# Designing a nanobody against a Moraxella DUF2147 protein

The target is a DUF2147 domain-containing protein from Moraxella.

Target sequence: MRLMTKFIAATAGLTLASMAFAADPIVGNWQMSENGQPKAVVKITESGGKFSGVVISGQTEKAKQYVGKTVILNAENLGGGKYKGKAKDPRWGIIPAVNADITLNGNKLTLKTLKGSQVLTRK

Starting nanobody, numbered sequentially rather than by an antibody scheme: EVQLVESGGGLVQPGGSLTLSCAASGFTVSDGDFAWYRQAPGKKRELVAFIFTGDNRGYMDSVKGRFTISRDNAKNSVYLQMNSLRAEDTAVYYCAASRDPTGKTSWGQGTLVTVSS

Co-folded model of the target and the binder:
């Protein structure tokens, strides 16, 4: 009675949920710097198999104004430490998010767009 | 105060060319990002082209190869060269700028482009 009921519910729910716990190495907090100066911390999270990045803190007064802004949008894992999505610097204002090529190598994350490259380091 | 003034709109036949100008005052164009937007009657305003401070550029797919955005720092102006114009390019064209890390934007009043026989 209990074993058979638990087995059916556990097999359908728990086994699949356990496999969903494997975190992609891009997930976490990343220090964004410009010209060697710390600017902002970006938190990358996963939802529905895609990744987004949000500014969660700023080391400068200007960067603090961007806390809560999404700066990486709908990134997808392509394998081999490569991701593709869109990125928007909040300072762009009138320019929408653009295609971004993202490379993860250890504790470094390189974000390439039409504007240029940004390097983030894992916190 | 930042002001953007568009000019160069008008009536042109299909296949023709126009150059739109966006004269800026109140800041130096080399310090800002610029975009051209357009709005056809009854349509939403849409991005046409943009240029970053480093002169990297982007275009919507339907205008690639026909339109060119450029910057002239000496004249403190941004341009949109429009070639091979089509009826679907008929719209009011707006220049927009974003400068300052706050992302503050400025918009011009627009210039009408009509592509018709």
């Amino acid at each position: 009675m209990r074993l058979m009921t638990k087995f059916i519910a556990a097999t359908a729910g728990l086994t699949l949920a356990s496999m969903a716990f494997a975190a992609d190495p891009i997930v976490g907090n990343w220090q964004m710097s410009e010209n060697g100066q710390p600017k902002a911390v970006v938190k990358i999270t996963e939802s529905g198999g895609k990744f987004s990045g949000v500014v969660i803190s700023g080391q400068t007064e200007k960067a603090k104004q961007y806390v809560g802004k999404t700066v990486i949008l709908n990134a997808e894992n392509l394998g081999g430490g490569k991701y593709k999505g869109k990125a928007k610097d909040p300072r762009w204002g009138i320019i929408p998010a653009v295609n971004a090529d993202i490379t993860l190598n250890g504790n470094k994350l390189t974000l390439k767009t039409l504007k240029g490259s940004q390097v983030l380091t894992r916190k | 105060e930042v002001q953007l003034v568009e000019s160069g709109g008008g009536l042109v036949q299909p296949g023709g060319s126009l150059t739109l100008s966006c004269a800026a005052s109140g800041f130096t164009v080399s310090d800002g990002d610029f975009a051209w937007y357009r709005q056809a009657p009854g349509k939403k305003r849409e991005l046409v082209a943009f240029i970053f401070t480093g002169d990297n550029r982007g275009y919507m797919d339907s205008v690639k190869g026909r339109f060119t955005i450029s910057r002239d720092n000496a004249k403190n102006s941004v341009y949109l060269q429009m070639n091979s114009l089509r009826a679907e390019d008929t719209a009011v064209y707006y220049c927009a700028a974003s400068r300052d890390p706050t992302g503050k934007t400025s918009w011009g009043q627009g210039t009408l482009v009509t592509v018709s026989s």

All structures and effects here are computed, not measured, and each outcome comes from comparing predicted interfaces.

## The binding loops around target Lys115 and Ile94

Problem: The first design changes binder threonine 28 to serine in CDR1 and glycine 54 to asparagine in CDR2. Neither old residue has a steady target contact. How does it compare with its parent, the starting nanobody?

Solution: It ranks better and becomes the parent. Asn54 hydrogen-bonds to the backbone of target Leu114 and Lys115, while Ser28 makes no steady contact. The added amide is the likelier cause, although the changes are not tested separately.

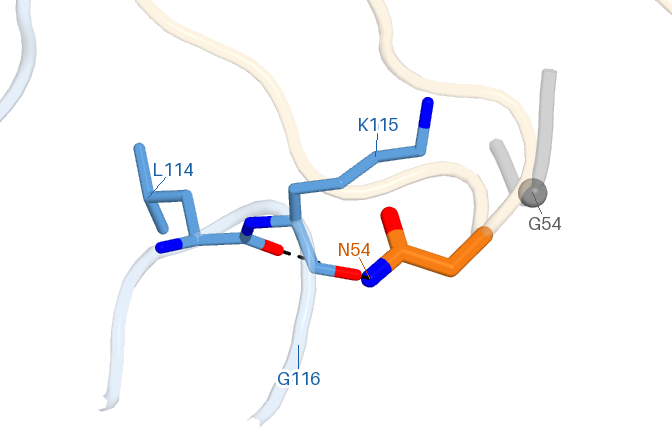
Glycine 54 to asparagine beside target Leu114, Lys115 and Gly116, with the old residue gray, the new orange and the target blue. These views use one predicted model apiece and draw its polar contacts as dashes; some don't hold up in repeat predictions, and the text doesn't count them.

Problem: Binder Asp33, in CDR1, rests on target Ile95 and forms a salt bridge with Lys115, while binder Asn54 holds its backbone hydrogen bonds. What follows from changing aspartate 33 to isoleucine and asparagine 54 to tyrosine?

Solution: The predicted effect is negative, and the parent stays. Ile33 lies against target Trp92 and Ile95, and Tyr54 only grazes Lys115. Other contacts come and go, but losing the salt bridge and hydrogen bonds probably outweighs the new packing.

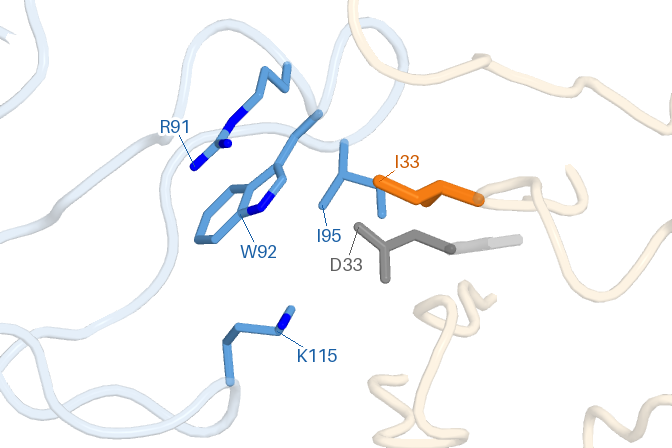
Aspartate 33 to isoleucine, with target Arg91, Trp92, Ile95 and Lys115.

Problem: In CDR3, binder Ser98 touches target Trp92 and hydrogen-bonds to the backbone of Trp92 and Ile94; binder Lys104 has no steady partner. What about serine 98 to valine with lysine 104 to aspartate?

Solution: By the model, this design is more likely to bind, and both changes carry forward. Binder Val98 nestles against target Trp92 and Ile94, while Asp104 remains unengaged. Binder Phe50 also gains contact with target Pro96, and Phe52 with the target's own Val98. Covering nonpolar side chains may be worth more here than serine's hydrogen bonds, though the charge reversal could contribute.

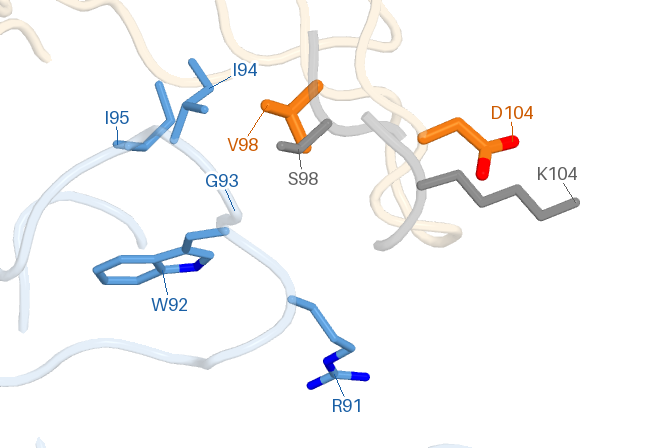
Serine 98 to valine and lysine 104 to aspartate, with target Arg91 through Ile95.

## CDR2 and the surface around target Ile95 and Leu114

Problem: Binder Phe52, in CDR2, contacts target Trp92, Ile95, Val98, Leu114 and Lys115. Binder Asp100, in CDR3, pairs with that lysine. How does phenylalanine 52 to isoleucine with aspartate 100 to lysine fare?

Solution: It ranks far worse and is dropped. The model finds no reliable placement, so new contacts are unknown. Isoleucine probably cannot span the ring's footprint, and Lys100 may repel target Lys115.

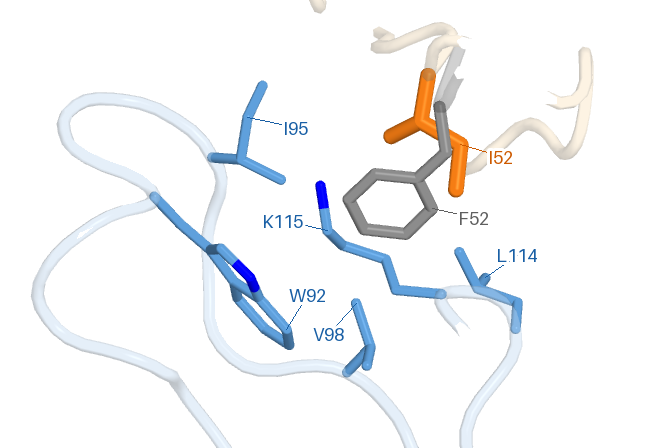
Phenylalanine 52 to isoleucine among target Trp92, Ile95, Val98, Leu114 and Lys115.

Problem: Binder Phe34, in CDR1, brushes target Ile95, which Phe52 also covers. What happens with phenylalanine 34 to tyrosine and phenylalanine 52 to glutamate?

Solution: The predicted effect is strongly negative, leaving the parent in place. The complex is too uncertain to read, but putting a carboxylate against a largely nonpolar surface is plausibly costly. Tyr34's share is unknown.

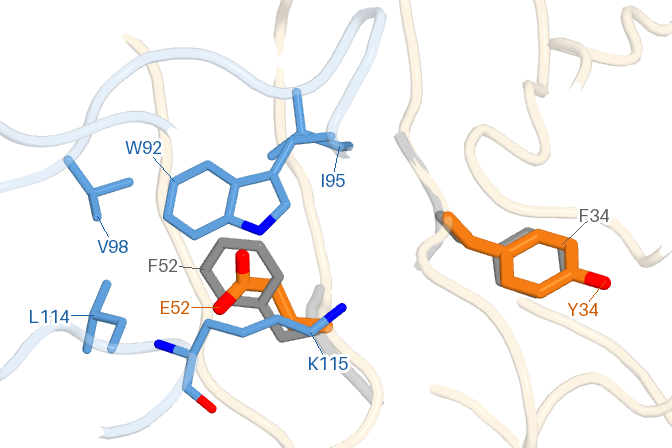
Phenylalanine 52 to glutamate and phenylalanine 34 to tyrosine, laid onto the parent's pose near target Trp92, Ile95 and Leu114.

Problem: Binder Thr53, in CDR2, just reaches target Lys115, and binder Arg99, in CDR3, has no lasting contact. Where does threonine 53 to aspartate with arginine 99 to glutamate rank?

Solution: About level with the parent, which is kept. Asp53 forms a salt bridge with target Lys115, and Glu99 grazes target Arg91. However, binder Asp100 loses its bridge to Lys115, and binder Thr102 its backbone hydrogen bond to target Lys62. The gains and losses may simply cancel.

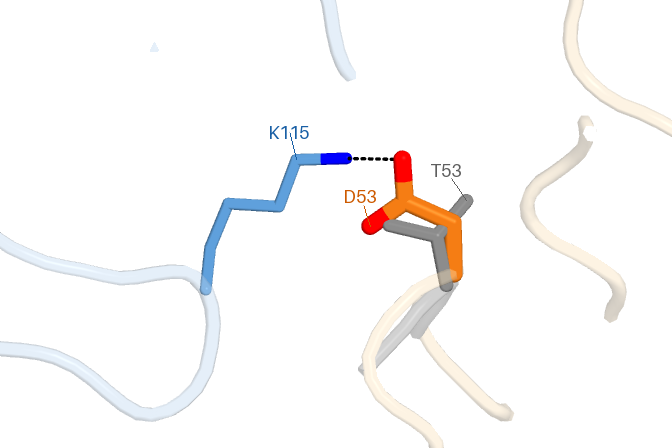
Threonine 53 to aspartate beside target Lys115.

Problem: Binder Asn54 bonds to the backbone of target Leu114 and Lys115, and Thr105, in CDR3, leans on target Ile94. What is the effect of asparagine 54 to aspartate and threonine 105 to valine?

Solution: Binding becomes far less likely, by the model, and neither change is kept. No dependable pose emerges. Both changes roughly preserve shape, which points to chemistry: aspartate cannot donate a hydrogen bond to a backbone carbonyl as asparagine can, and valine lacks threonine's hydroxyl.

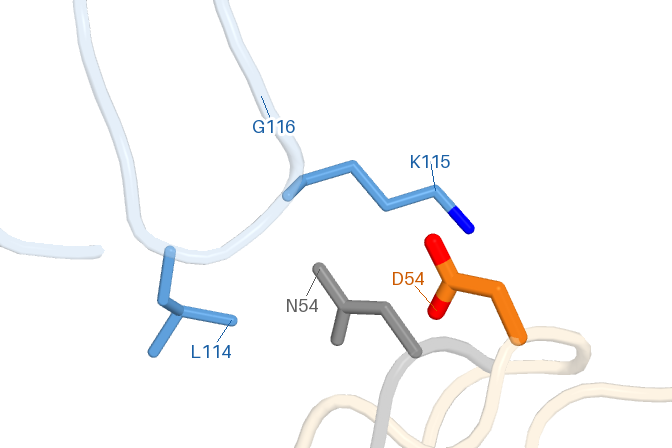
Asparagine 54 to aspartate near target Leu114, Lys115 and Gly116.

Problem: Binder Asn56, in CDR2, lies against target Leu114 and hydrogen-bonds to its backbone; binder Phe34 skims target Ile95. How do phenylalanine 34 to leucine and asparagine 56 to aspartate perform?

Solution: The design ranks far worse, so the parent stands. Leu34 still skims Ile95, and Asp56 keeps the packing but not the hydrogen bond. A missing donor is a likely reason, though Leu34 could also alter the support beneath CDR1.

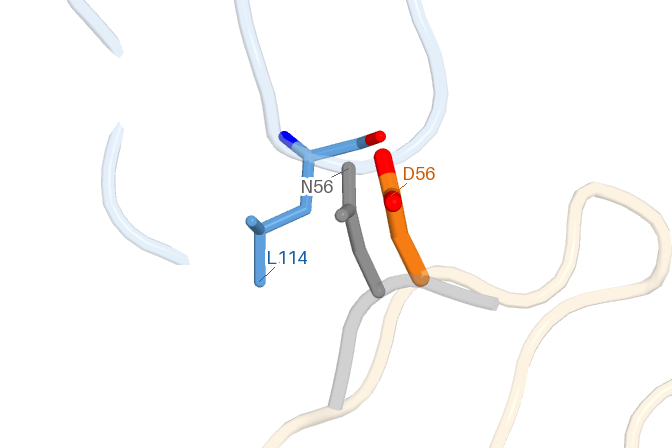
Asparagine 56 to aspartate against target Leu114.

## The nonpolar stretch from target Trp92 to Val98

Problem: Binder Asp33 contacts target Ile95 and pairs with Lys115, while Arg57, in CDR2, lightly meets target Leu114. What comes of aspartate 33 to tyrosine with arginine 57 to isoleucine?

Solution: The model finds it less likely to bind, and it is set aside. Tyr33 spreads over target Trp92, Ile95 and Lys115, and Ile57 stays marginal. Lys115 loses its salt bridges to both binder positions 33 and 100, which aromatic packing apparently does not repay.

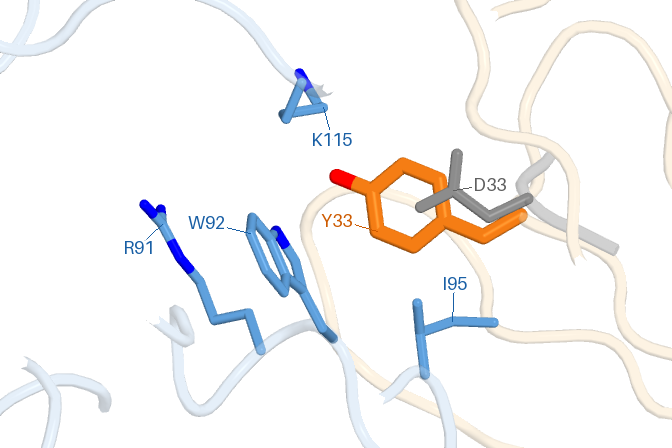
Aspartate 33 to tyrosine, with target Arg91, Trp92, Ile95 and Lys115.

Problem: Binder Phe50, in CDR2, covers target Ile95, Pro96 and Val98, and binder Asp33 bridges to target Lys115. What about aspartate 33 to tryptophan and phenylalanine 50 to methionine?

Solution: A large negative effect is predicted, and the parent remains. Trp33 reaches target Arg91, Trp92 and Lys115, but both salt bridges vanish again. Met50 retains only target Val98. Lost charge pairing and reduced nonpolar coverage may both matter.

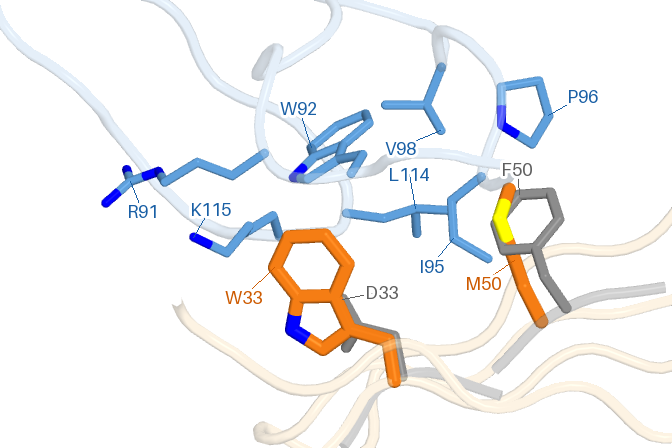
Phenylalanine 50 to methionine and aspartate 33 to tryptophan, with target Trp92, Ile95, Pro96, Val98 and Lys115.

Problem: Binder Phe52 spans the patch around target Ile95 and Leu114, and binder Val98 sits on target Trp92 and Ile94. How does phenylalanine 52 to tyrosine with valine 98 to phenylalanine rank?

Solution: Far worse, so it goes no further. The model cannot place this binder with confidence. Both changes add bulk where the parent already packs, suggesting crowding, and tyrosine's hydroxyl may lack a partner.

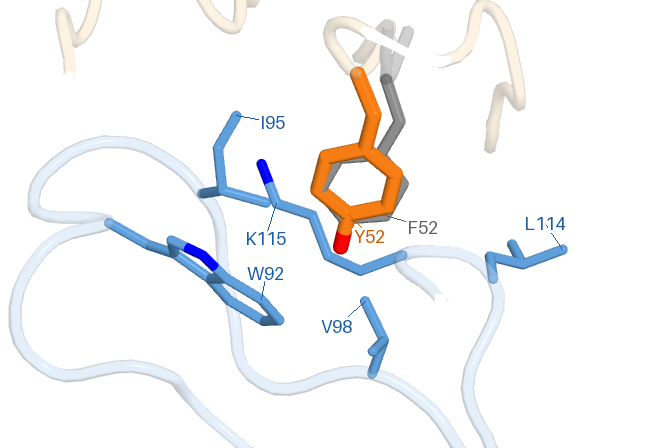
Phenylalanine 52 to tyrosine among target Trp92, Ile95, Val98, Leu114 and Lys115.

## The flanks at target Leu114 and Arg91, and the patch between

Problem: Binder Asn56 both touches and hydrogen-bonds to target Leu114, while Pro101, in CDR3, grazes target Arg91. What do asparagine 56 to leucine and proline 101 to glutamate do?

Solution: They make binding much less likely, by the model, and the parent is retained. Leu56 meets Leu114 without a hydrogen bond, Glu101 has no steady contact, and binder Phe52 loses target Val98. As with aspartate at 56, packing alone seems a poor substitute for the amide.

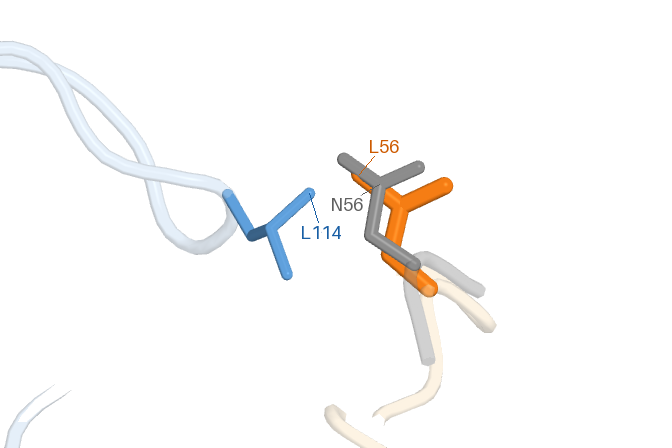
Asparagine 56 to leucine against target Leu114.

Problem: Binder Thr53 and Arg57 make only glancing contact with target Lys115 and Leu114, respectively. What follows from threonine 53 to proline and arginine 57 to glutamate?

Solution: The design ranks far worse and is discarded. Both light contacts persist, so they do not explain the result. Proline restricts the backbone and might strain the loop between binder Phe52 and Asn54.

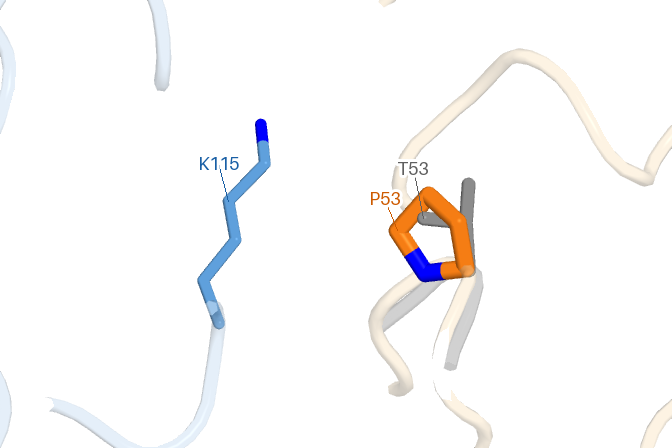
Threonine 53 to proline beside target Lys115.

Problem: Binder Ala35, in CDR1, just reaches target Ile94 and Ile95, and Gly103, in CDR3, brushes target Arg91. How do alanine 35 to isoleucine and glycine 103 to arginine fare?

Solution: Their predicted effect is sharply negative, and the parent holds. Ile35 presses on both isoleucines, and Arg103 hydrogen-bonds to the Arg91 backbone but sits near the positive target Lys115. Binder Phe52, Asp100 and Thr102 lose their links to target Val98, Lys115 and Lys62, respectively. Repulsion or added bulk may displace established contacts.

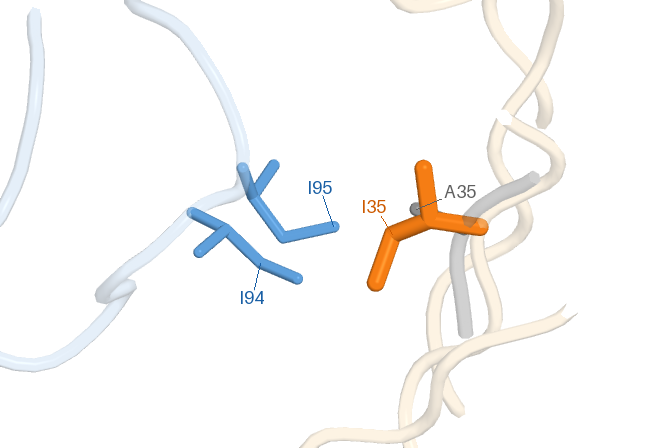
Alanine 35 to isoleucine beside target Ile94 and Ile95.

Problem: Binder Phe50 lies over target Ile95, Pro96 and Val98, and binder Asn56 bonds to target Leu114. What happens with phenylalanine 50 to tyrosine and asparagine 56 to valine?

Solution: This design is far less likely to bind, by the model, and is not adopted. Tyr50 keeps the ring's contacts, Val56 touches Leu114 without a hydrogen bond, and binder Phe52 loses Leu114. This again suggests that the amide at 56 matters, without clearing Tyr50.

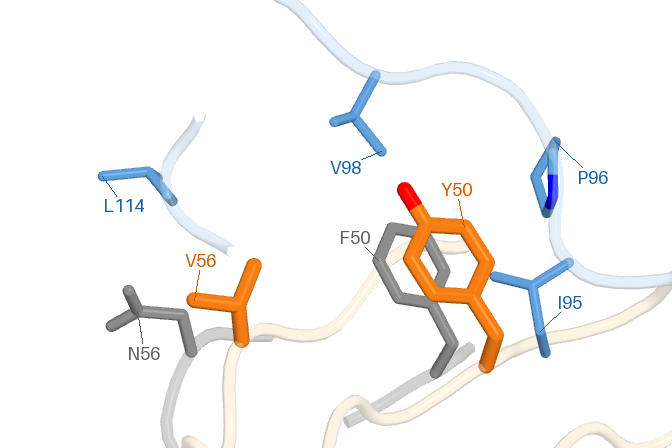
Phenylalanine 50 to tyrosine and asparagine 56 to valine, with target Ile95, Pro96, Val98 and Leu114.

Problem: Binder Arg57 skims target Leu114, and binder Pro101 skims target Arg91. Where does arginine 57 to serine with proline 101 to glutamate rank?

Solution: Better than the parent, which it replaces. Ser57 still skims Leu114 and Glu101 has no steady partner, so contacts offer no explanation. A more negative binder might suit the site's lysines and arginine, although added negative charge does not reliably help in other designs. Since Glu101 is tolerated here, its earlier companion Leu56 looks the likelier cause of that design's fall.

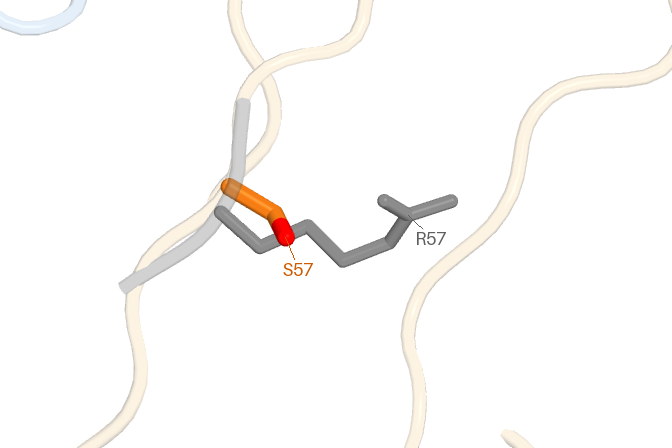
Arginine 57 to serine, with no target residue close enough to draw.

## The interface as a whole

This last design is the best overall, ranking far better than the start, with a confidently predicted interface. It carries Ser28, Asn54, Ser57, Val98, Glu101 and Asp104.

Final sequence: EVQLVESGGGLVQPGGSLTLSCAASGFSVSDGDFAWYRQAPGKKRELVAFIFTNDNSGYMDSVKGRFTISRDNAKNSVYLQMNSLRAEDTAVYYCAAVRDETGDTSWGQGTLVTVSS

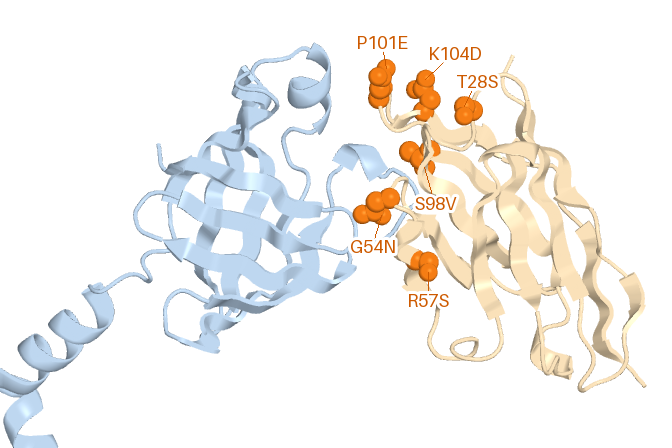
The final complex, with the target pale blue, the binder pale orange and side chains that differ from the start as orange spheres.

The predictions favor close nonpolar cover of target Trp92, Ile94, Ile95, Pro96, Val98 and Leu114. On the binder, this means phenylalanines at 50 and 52 and a compact hydrophobic residue such as valine at 98. Binder Tyr37, Ala96, Thr105 and Trp107 surround target Ile94, with Tyr37 also bonding to its backbone, and binder Leu47 covers target Pro96.

They also favor specific polar partners: asparagines at binder 54 and 56 for the target backbone at Leu114 and Lys115, and aspartates at 33 and 100 for the charge of Lys115.

Designs fare worse when they replace those rings or amides, trade Asp33 for packing, bring positive charge near target Lys115, put large side chains at binder 35 or 98, or place proline at 53. Because the changes come in pairs, each single-position preference remains an inference.